Scientist: The target is a DUF2325 domain-containing protein from a Polyangiaceae bacterium, and the binder is a nanobody. Residue numbers simply run along each chain as shown.
Target sequence: MSKIVQRNNGSFLEAGMRIAVIGGHDRSEVALGAVARESGHELEFHPGHVGGRGANEIRRIVARADLVVVVTDVNSHGAVNVARGEARKHHHRVVYTKRFGTHQLERLLMAG
Starting nanobody, our first template: QVQLVESGGGVVQPGRSLRLSCAASGSVSSINVMGWYRQAPGKQRELVASINSDGSRTNYADSVKGRFTISRDNSKNTMYLQMNSLKPEDTAVYYCYAFALYPPTPYIYDADDYWGQGTQVTVSS

Co-folded model of the target and the binder:
């Protein structure tokens, strides 16, 4: 029953999603954000370091997201674990991927 | 985990047609989006067309709209690109592409993408 009240249209292609990307290269943030906005979404990026305030930053980003992408090739084990735990707490969908550039984002948003 | 094999490329005169095929094997039930990219000499690889799993969503580059049609036969795990009214500027290596989501649960997915080896399309007199 829990899924019914949360769905806009029941797919990855829900309108107006907030997408969290945890990990990957910093340089991708601007291009990823542009693709998301063109598709009617918002994207928040975190490079995946957990030192200092990093873990809490990841938790806040993940908590407010509708979809979480965890990039495993450019990330830390700590960031992956923090993102996984927070997404599970909120029953968010999580996509694990080795690489995540603009064409993967476009294909992900088309999946459904 | 997914292998993609293209076929159907060749040399044709302007105005003629070709049909490209891409046969997928391996973990094919996990493929959500397939597509064709092309790369001409000296140019960056560009998206030509893409199609989602049930064919309900398609996307085309502006340069091919009205001339190319992407389709997919899930019973054969094969994607097609029908290329009509071919022009010299369509000359390129055409690559099959697949985007897979591996859902062990409804909340957790592993994503991967896969490329074919490419098939040459040459449009010249």
């Amino acid at each position: 029953m829990s899924k019914i009240v949360q769905r806009n249209n029941g797919s990855f292609l829900e309108a107006g999603m907030r997408i969290a990307v945890i990990g990957g290269h910093d340089r991708s943030e601007v291009a990823l954000g542009a693709v998301a906005r063109e598709s009617g979404h918002e994207l928040e990026f975190h490079p995946g370091h957990v030192g200092g305030r990093g873990a809490n930053e990841i938790r806040r980003i993940v908590a407010r997201a509708d979809l979480v992408v965890v990039v495993t090739d450019v990330n830390s084990h700590g960031a992956v674990n923090v993102a996984r735990g927070e997404a599970r707490k909120h029953h968010h969908r999580v996509v694990y991927t080795k690489r995540f550039g603009t064409h993967q984002l476009e294909r992900l948003l088309m999946a459904g | 985990q997914v292998q993609l094999v293209e076929s159907g490329g060749g040399v044709v005169q302007p105005g003629r047609s070709l049909r490209l095929s891409c046969a997928a094997s391996g973990s094919v039930s996990s493929i959500n989006v397939m597509g064709w990219y092309r790369q001409a000499p000296g140019k960056q690889r560009e998206l030509v067309a893409s199609i989602n799993s049930d064919g309900s969503r398609t996307n085309y580059a502006d340069s091919v709209k009205g001339r190319f049609t992407i389709s997919r036969d899930n019973s054969k795990n094969t994607m097609y690109l029908q290329m009509n009214s071919l022009k010299p500027e369509d000359t390129a290596v055409y690559y099959c592409y697949a985007f897979a989501l591996y859902p062990p649960t409804p909340y957790i997915y592993d994503a991967d993408d896969y490329w074919g080896q490419g098939t040459q399309v040459t449009v010249s007199s």
How does this design sit on the target?

Colleague: Mostly through its long CDR3. Binder Tyr107, Tyr109 and Ala111 pair backbone to backbone with the target strand around Val94 and Tyr96. Further along the loop, binder Phe99 and Leu101 pack on target Leu108, and Tyr97 packs on target His103 and Arg107. Binder Asp113 forms a salt bridge with target Arg99 and a hydrogen bond to target Gln104. CDR1 and CDR2 add a smaller patch, with Asn32, Val33 and Ser50 against target Met110 and Ala111, near the end of the chain. All of this, poses and binding outcomes alike, comes from computed models, not from measurements.

Scientist: I'm tempted to drop the candidate with p.Arg57Asp and p.Tyr97Lys from the panel. Would that mean missing a better binder?

Colleague: No, drop it; predicted binding declines sharply, and the template stays. In the template, Arg57 in CDR2 only grazes target Met110, while Tyr97 in CDR3 lies against His103 and Arg107. With both mutations the model finds no placement it can trust, so there are no new contacts to read. One plausible reason is that Lys97 brings a positive charge towards target Arg107, though the pair can't be separated.

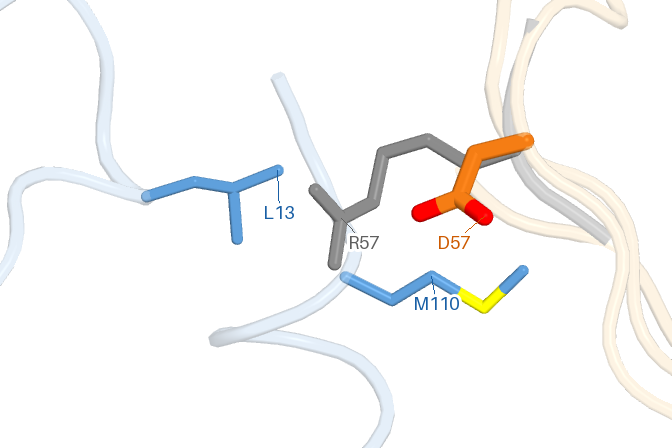
Close-up of p.Arg57Asp laid onto the earlier design's pose, with the old side chain in gray, the new one in orange, and target residues Leu13 and Met110 in blue. These views use one predicted model apiece and draw its polar contacts as dashes; the discussion ignores those that don't recur across predictions.

Scientist: How would you characterise the impact of p.Tyr107Asp plus p.Asp113Arg on the bound state?

Colleague: It is predicted to be strongly destabilised, so the template is unchanged. Both sites are in CDR3. Tyr107 packs on target His91 and shares a backbone hydrogen bond with Val94; Asp113 holds Arg99 and Gln104. The double mutant has no reliable pose. Arg113 would set a positive charge where a negative one had faced target Arg99, which probably hurts, but the share due to Asp107 is unknown.

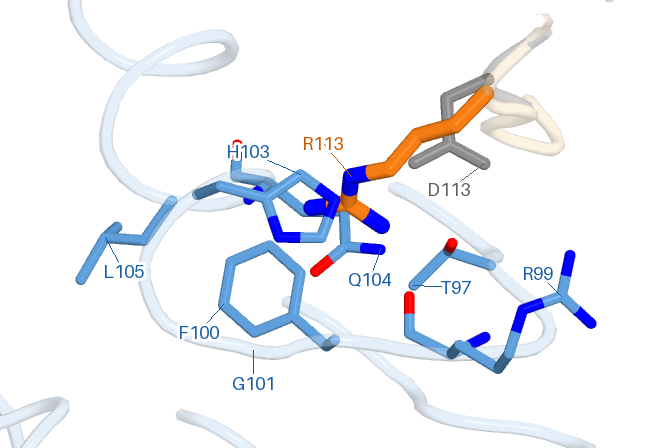
Close-up of p.Asp113Arg laid onto the earlier design's pose, near target residues Arg99, His103 and Gln104.

Scientist: What is the expected affinity change for the variant with p.Phe99Thr and p.Tyr109Asp?

Colleague: A large decrease, by prediction; we keep the template. Phe99 packs on target Arg107 and Leu108. Tyr109 packs on Arg93 and Val95, and its backbone hydrogen-bonds with Val94 and Tyr96. Once again the model can't settle the altered loop on the target. Both mutations replace a large aromatic side chain with a small polar one, so lost packing is a likely cause, without telling us which site matters more.

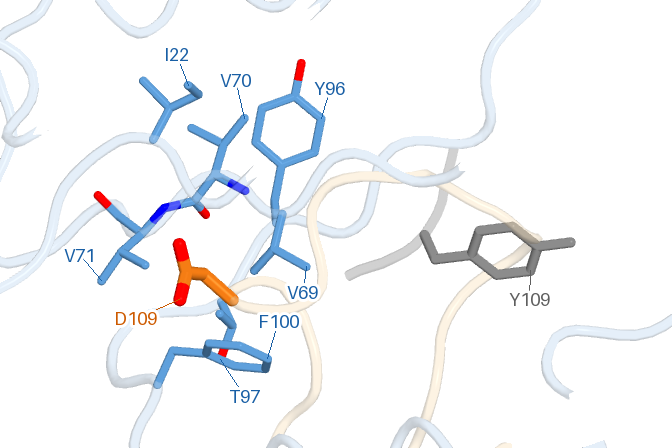
Close-up of p.Tyr109Asp laid onto the earlier design's pose, near target residues Val71, Tyr96 and Thr97.

Scientist: Is the variant with p.Tyr107Trp and p.Ala111Trp going to bind the target worse?

Colleague: Yes, much worse, according to the model, and the template stands. Trp111 actually gains packing on target Val95, Thr97, Phe100, Gln104 and Leu108. In exchange, Trp107 is left with only slight contact at His92 and Val94, and Ala111's backbone hydrogen bond with Tyr96 is gone. Elsewhere, Asp113 bridges to Arg107 instead of Arg99 and loses Gln104, and Ser50 comes off Met110. My inference is that two such bulky side chains disturb the loop's fit, though the pair doesn't say which does more.

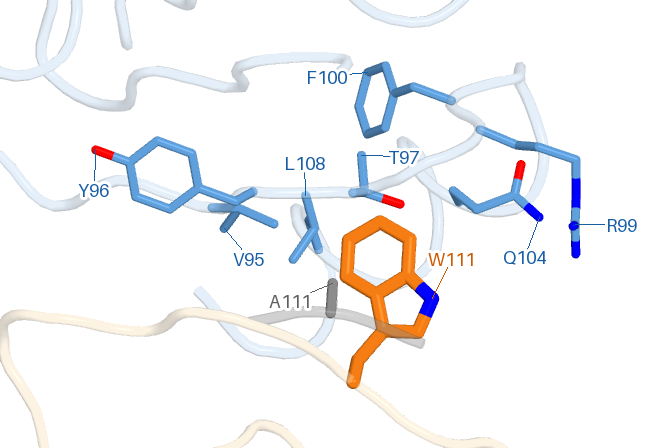
Close-up of p.Ala111Trp, near target residues Val95, Tyr96, Gln104 and Leu108.

Scientist: Is p.Tyr109Val, on its own, likely to be harmful to binding?

Colleague: Yes, likely harmful: predicted binding is plainly worse, and the template isn't replaced. Val109 keeps the backbone hydrogen bonds with target Val94 and Tyr96, but the side chain trades its packing on Arg93 and Val95 for packing on Phe12. Valine is smaller and not aromatic, so it probably covers less of this surface. As a single mutation, this one can be pinned to position 109.

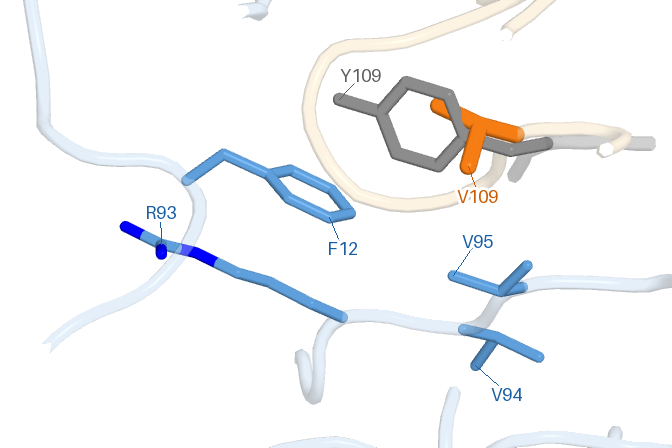
Close-up of p.Tyr109Val, near target residues Phe12, Arg93, Val94 and Val95.

Scientist: I'm tempted to drop p.Asn32Ala from the panel. Would that mean missing a better binder?

Colleague: Yes, keep it; it is predicted to bind better, and it becomes the new template. Asn32 in CDR1 packs on target Ala111, and Ala32 does the same. Neighbouring Val33 also gains packing on target Arg107. A small nonpolar side chain probably suits a nonpolar alanine better than a polar amide does.

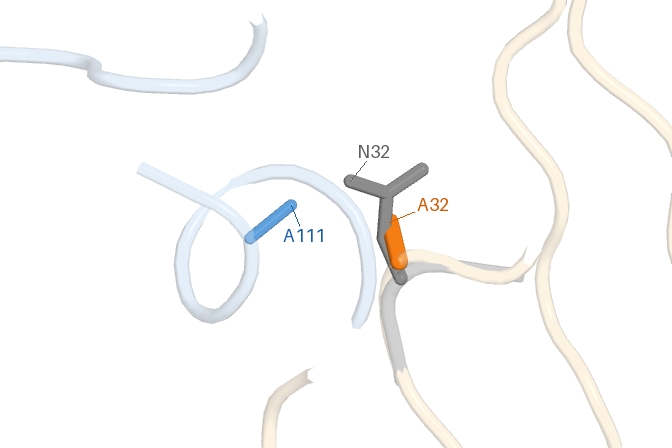
Close-up of p.Asn32Ala, near target residue Ala111.

Scientist: How would you characterise the impact of p.Ile108Val with p.Asp113Glu on the bound state?

Colleague: The bound state is predicted to be stabilised, and this candidate takes over as the template. Val108 still packs on target Tyr96, as Ile108 did. Asp113 had only its hydrogen bond to Gln104 in the previous template; Glu113 keeps that, packs on Gln104 as well, and forms a salt bridge with Arg99. Arg57 also gains a hydrogen bond to the backbone of target Leu109. Glutamate keeps the negative charge on a longer side chain, which may help it reach both partners, but the two mutations were not tested apart.

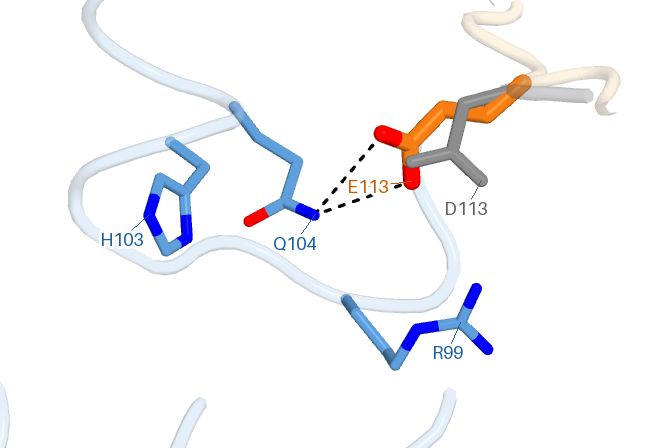
Close-up of p.Asp113Glu, near target residues Arg99, His103 and Gln104.

Scientist: What is the expected affinity change when p.Tyr97His and p.Glu113Trp are combined?

Colleague: A decrease, in the model's view, so the template holds. His97 still packs on target Arg107, as Tyr97 does. Trp113 hydrogen-bonds to Thr97 and packs on Gln104 and Arg107, but the salt bridge with Arg99 is lost. Losing the negative charge beside arginines is a reasonable suspect, though His97 may contribute.

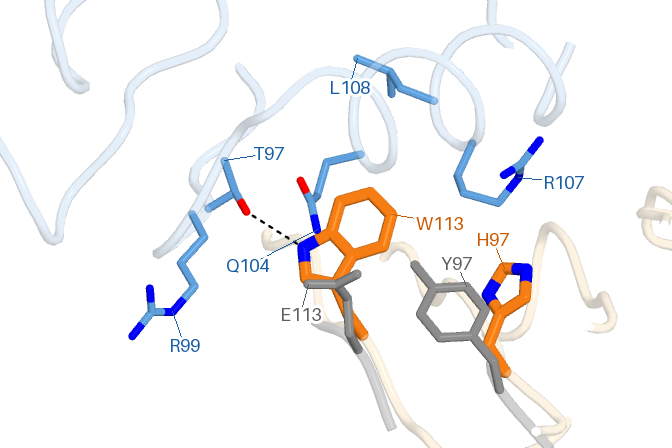
Close-up of p.Glu113Trp and p.Tyr97His, near target residues Thr97, Arg99, Gln104 and Arg107.

Scientist: Is the variant with p.Pro104Ile and p.Asp110Asn going to bind the target worse?

Colleague: No, better, by prediction, and it becomes the template. The contacts don't explain why. Position 104 in CDR3 has no steady contact with the target before or after, and position 110 only brushes Tyr96 in both versions. The gain belongs to the pair, and its origin stays open.

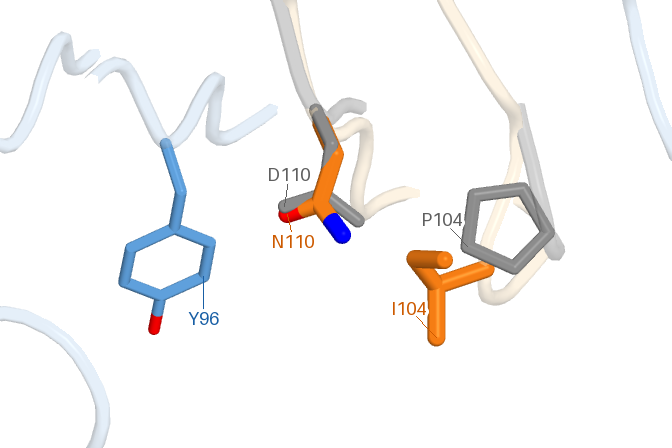
Close-up of p.Asp110Asn and p.Pro104Ile, near target residue Tyr96.

Scientist: Is p.Asn52Asp likely to be harmful to binding?

Colleague: No, likely neutral: predicted binding is about the same, and the template is kept. Position 52 in CDR2 makes only slight contact with target Met110, whether it is Asn or Asp. The new charge has no charged partner among the modelled contacts, which fits the flat result.

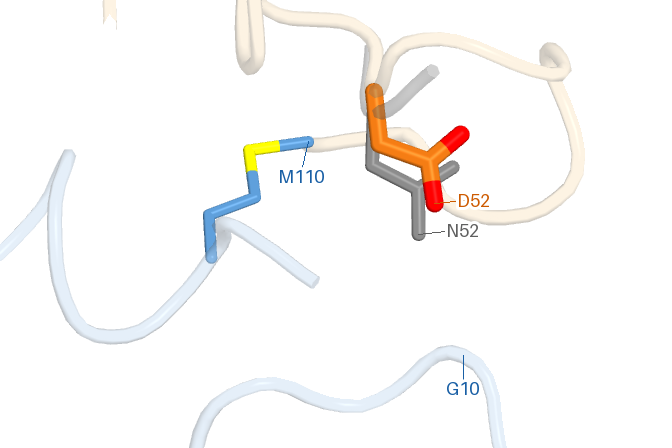
Close-up of p.Asn52Asp, near target residues Gly10 and Met110.

Scientist: I'm tempted to drop p.Tyr107Ile from the panel. Would that mean missing a better binder?

Colleague: No, it is expected to bind about the same, so the template remains. Ile107 packs on target His91 and Arg93, where Tyr107 packs on His91 alone, and the backbone hydrogen bond with Val94 survives. Val108 also picks up packing on Val94. Isoleucine seems to offer enough nonpolar surface to stand in for the aromatic ring here.

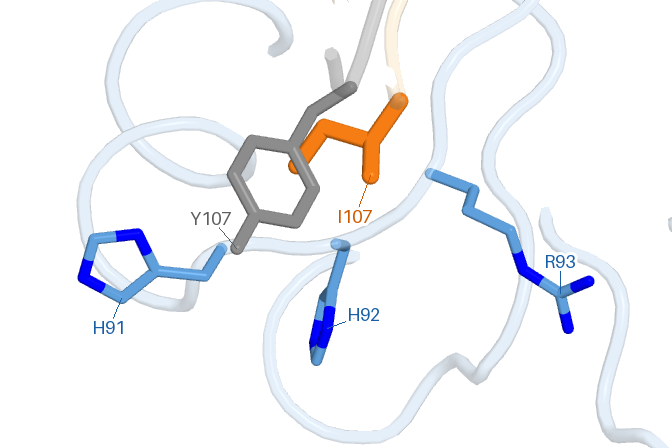
Close-up of p.Tyr107Ile, near target residues His91, His92 and Arg93.

Scientist: How would you characterise the impact of p.Ser53Pro and p.Thr58Arg on the bound state?

Colleague: Essentially unaltered, as modelled, and the template carries on. Both positions are in CDR2. Ser53 has no steady target contact, while Pro53 packs on target Ala111. Thr58 only grazes Met110, and Arg58 loses even that. A small gain and a small loss may cancel, but the pair can't prove it.

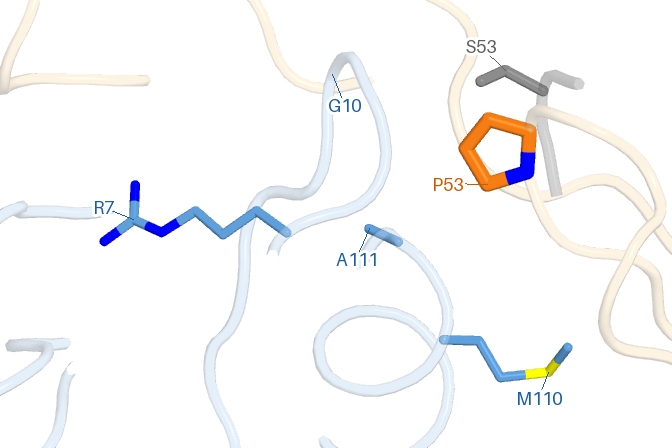
Close-up of p.Ser53Pro, near target residues Arg7, Gly10, Met110 and Ala111.

Scientist: What is the expected affinity change for p.Ser53Pro when it comes with p.Ser29Arg instead?

Colleague: None to speak of, on the predictions, and the template stays put. Pro53 again packs on target Ala111. Position 29 in CDR1 has no steady contact as Ser or as Arg. The added proline contact is probably too small to matter much.

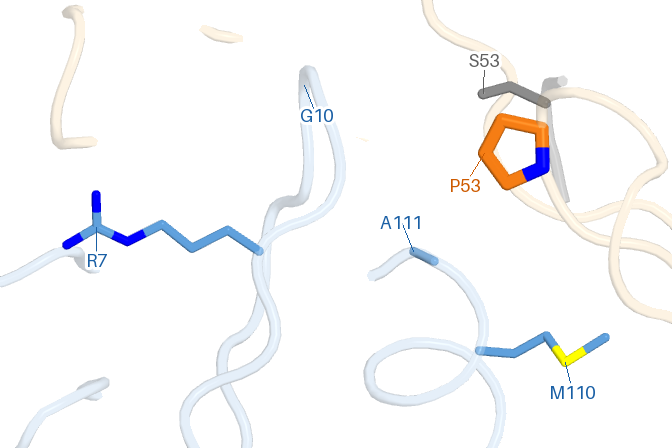
Close-up of p.Ser53Pro from this candidate, near target residues Arg7, Gly10, Met110 and Ala111.

Scientist: Is the variant with p.Ser53His and p.Tyr97Lys going to bind the target worse?

Colleague: Yes, worse, the model says, so the template is retained. His53 makes only slight contact with target Ala111. Tyr97 packs on target Arg107, and Lys97 has no steady contact at all. Two positive side chains would be expected to repel, which fits both candidates carrying Lys97, although each had a second mutation.

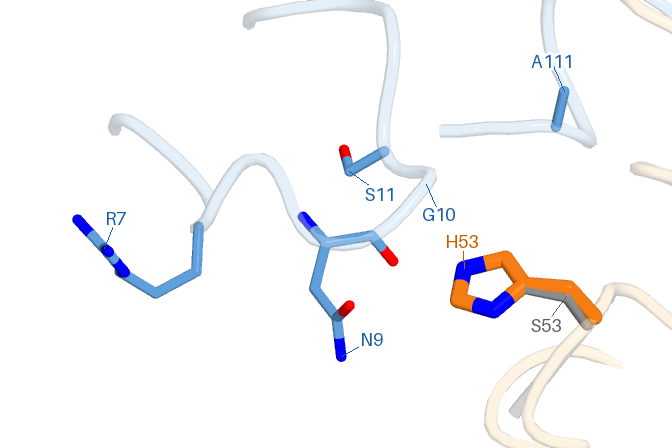
Close-up of p.Ser53His, near target residues Arg7, Asn9, Gly10 and Ala111.

Scientist: Is the combination of p.Pro103Arg and p.Tyr107Gly likely to be harmful to binding?

Colleague: No, likely neutral, with predicted binding about level and the template unchanged. Position 103 in CDR3 has no steady target contact as Pro or as Arg. Gly107 gives up the packing on target His91 but keeps the backbone hydrogen bond with Val94. That suggests the backbone pairing matters more here than the side chain.

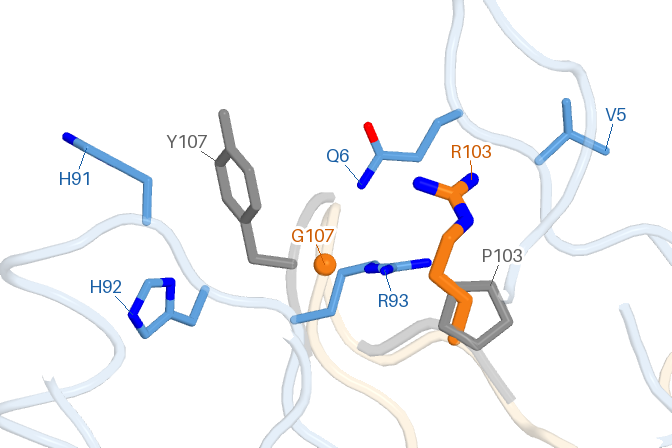
Close-up of p.Tyr107Gly and p.Pro103Arg, near target residues His91, His92 and Arg93.

Scientist: I'm tempted to drop p.Ser50Tyr with p.Ala111Val from the panel. Would that mean missing a better binder?

Colleague: No, it is predicted to bind about the same, and the template doesn't change. That is surprising on contacts alone. Ser50 in CDR2 packs on target Met110; Tyr50 does too, and adds packing and a hydrogen bond at Arg107. Val111 keeps the backbone hydrogen bond with Tyr96 and adds packing on Thr97. Phe99 also gains Gln104, and Tyr109 gains Arg93. The contacts don't show why none of this pays off.

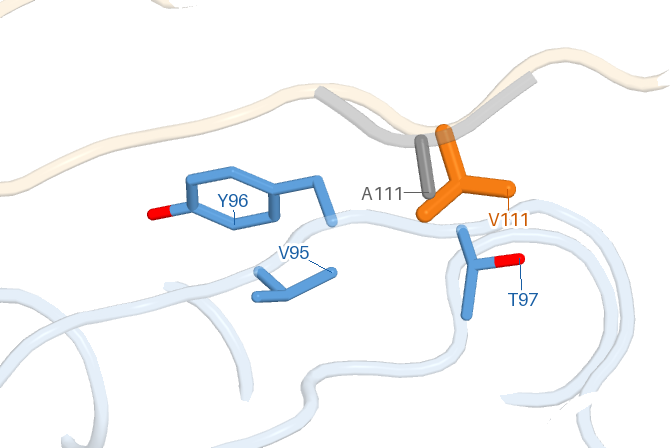
Close-up of p.Ala111Val, near target residues Val95, Tyr96 and Thr97.

Scientist: How would you characterise the impact of p.Tyr107Gly alone on the bound state?

Colleague: Unaltered, by prediction, so the template is still the one to beat. Gly107 loses the packing on target His91 and keeps the backbone hydrogen bond with Val94. Val108 gains packing on Val94, while Arg57 comes off Met110. With no side chain at all giving a level result, the tyrosine itself seems to add little.

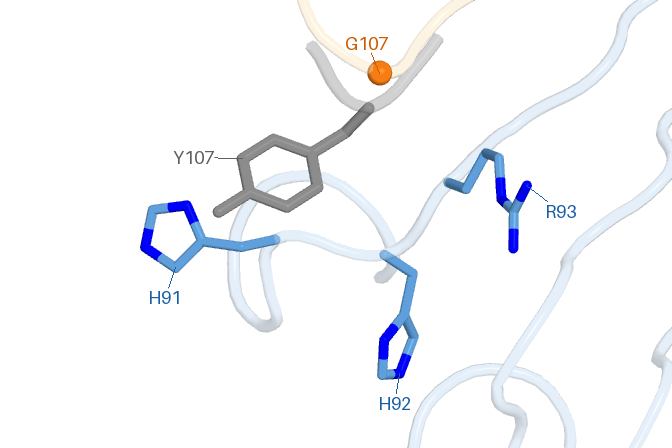
Close-up of p.Tyr107Gly, near target residues His91, His92 and Arg93.

Scientist: So which design comes out best overall?

Colleague: The template that arose with p.Pro104Ile and p.Asp110Asn. It also carries p.Asn32Ala, p.Ile108Val and p.Asp113Glu, and it is predicted to bind far better than the starting design.
Best design: QVQLVESGGGVVQPGRSLRLSCAASGSVSSIAVMGWYRQAPGKQRELVASINSDGSRTNYADSVKGRFTISRDNSKNTMYLQMNSLKPEDTAVYYCYAFALYPITPYVYNADEYWGQGTQVTVSS

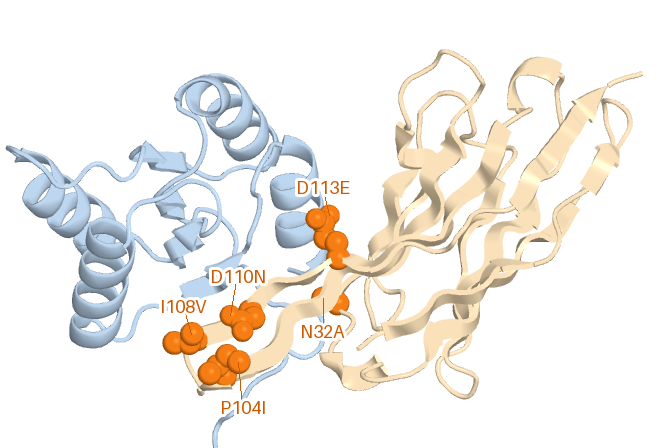
The whole final complex, with the target in pale blue, the binder in pale orange, and the side chains that differ from the start as orange spheres.

Scientist: What does this target want from a binder, then?

Colleague: The predictions favor a CDR3 that pairs its backbone with the target strand at Val94 and Tyr96, through binder positions 107, 109 and 111. Position 109 wants a large aromatic: valine alone weakens it, and aspartate appears only in a failing pair. Position 107 is forgiving, since isoleucine and glycine both hold level; aspartate and tryptophan there fell only alongside other mutations. Position 111 accepts alanine or valine, while tryptophan is a risk seen only in a pair.

Next to that strand, the target shows positive charge at Arg99 and Arg107. Position 113 appears to want an acid, with glutamate in an improving pair and arginine and tryptophan in declining ones. In the best design, Glu113 is modelled on Gln104, without a clear salt bridge to Arg99, so that bridge shouldn't be counted on. Position 97 seems best left as tyrosine over Arg107, and lysine is best avoided there. Phe99 and Leu101 supply nonpolar cover for Leu108; threonine at 99 was tried only in a failing pair.

At the target's chain end, a small nonpolar residue at position 32 suits Ala111, the clearest single gain. Positions 52 and 53 sit at the edge, where changes to aspartate or proline make little difference, so effort is better spent on CDR3. And extra contacts alone are no guarantee: the tryptophan pair and the Tyr50 pair both added some without any predicted gain.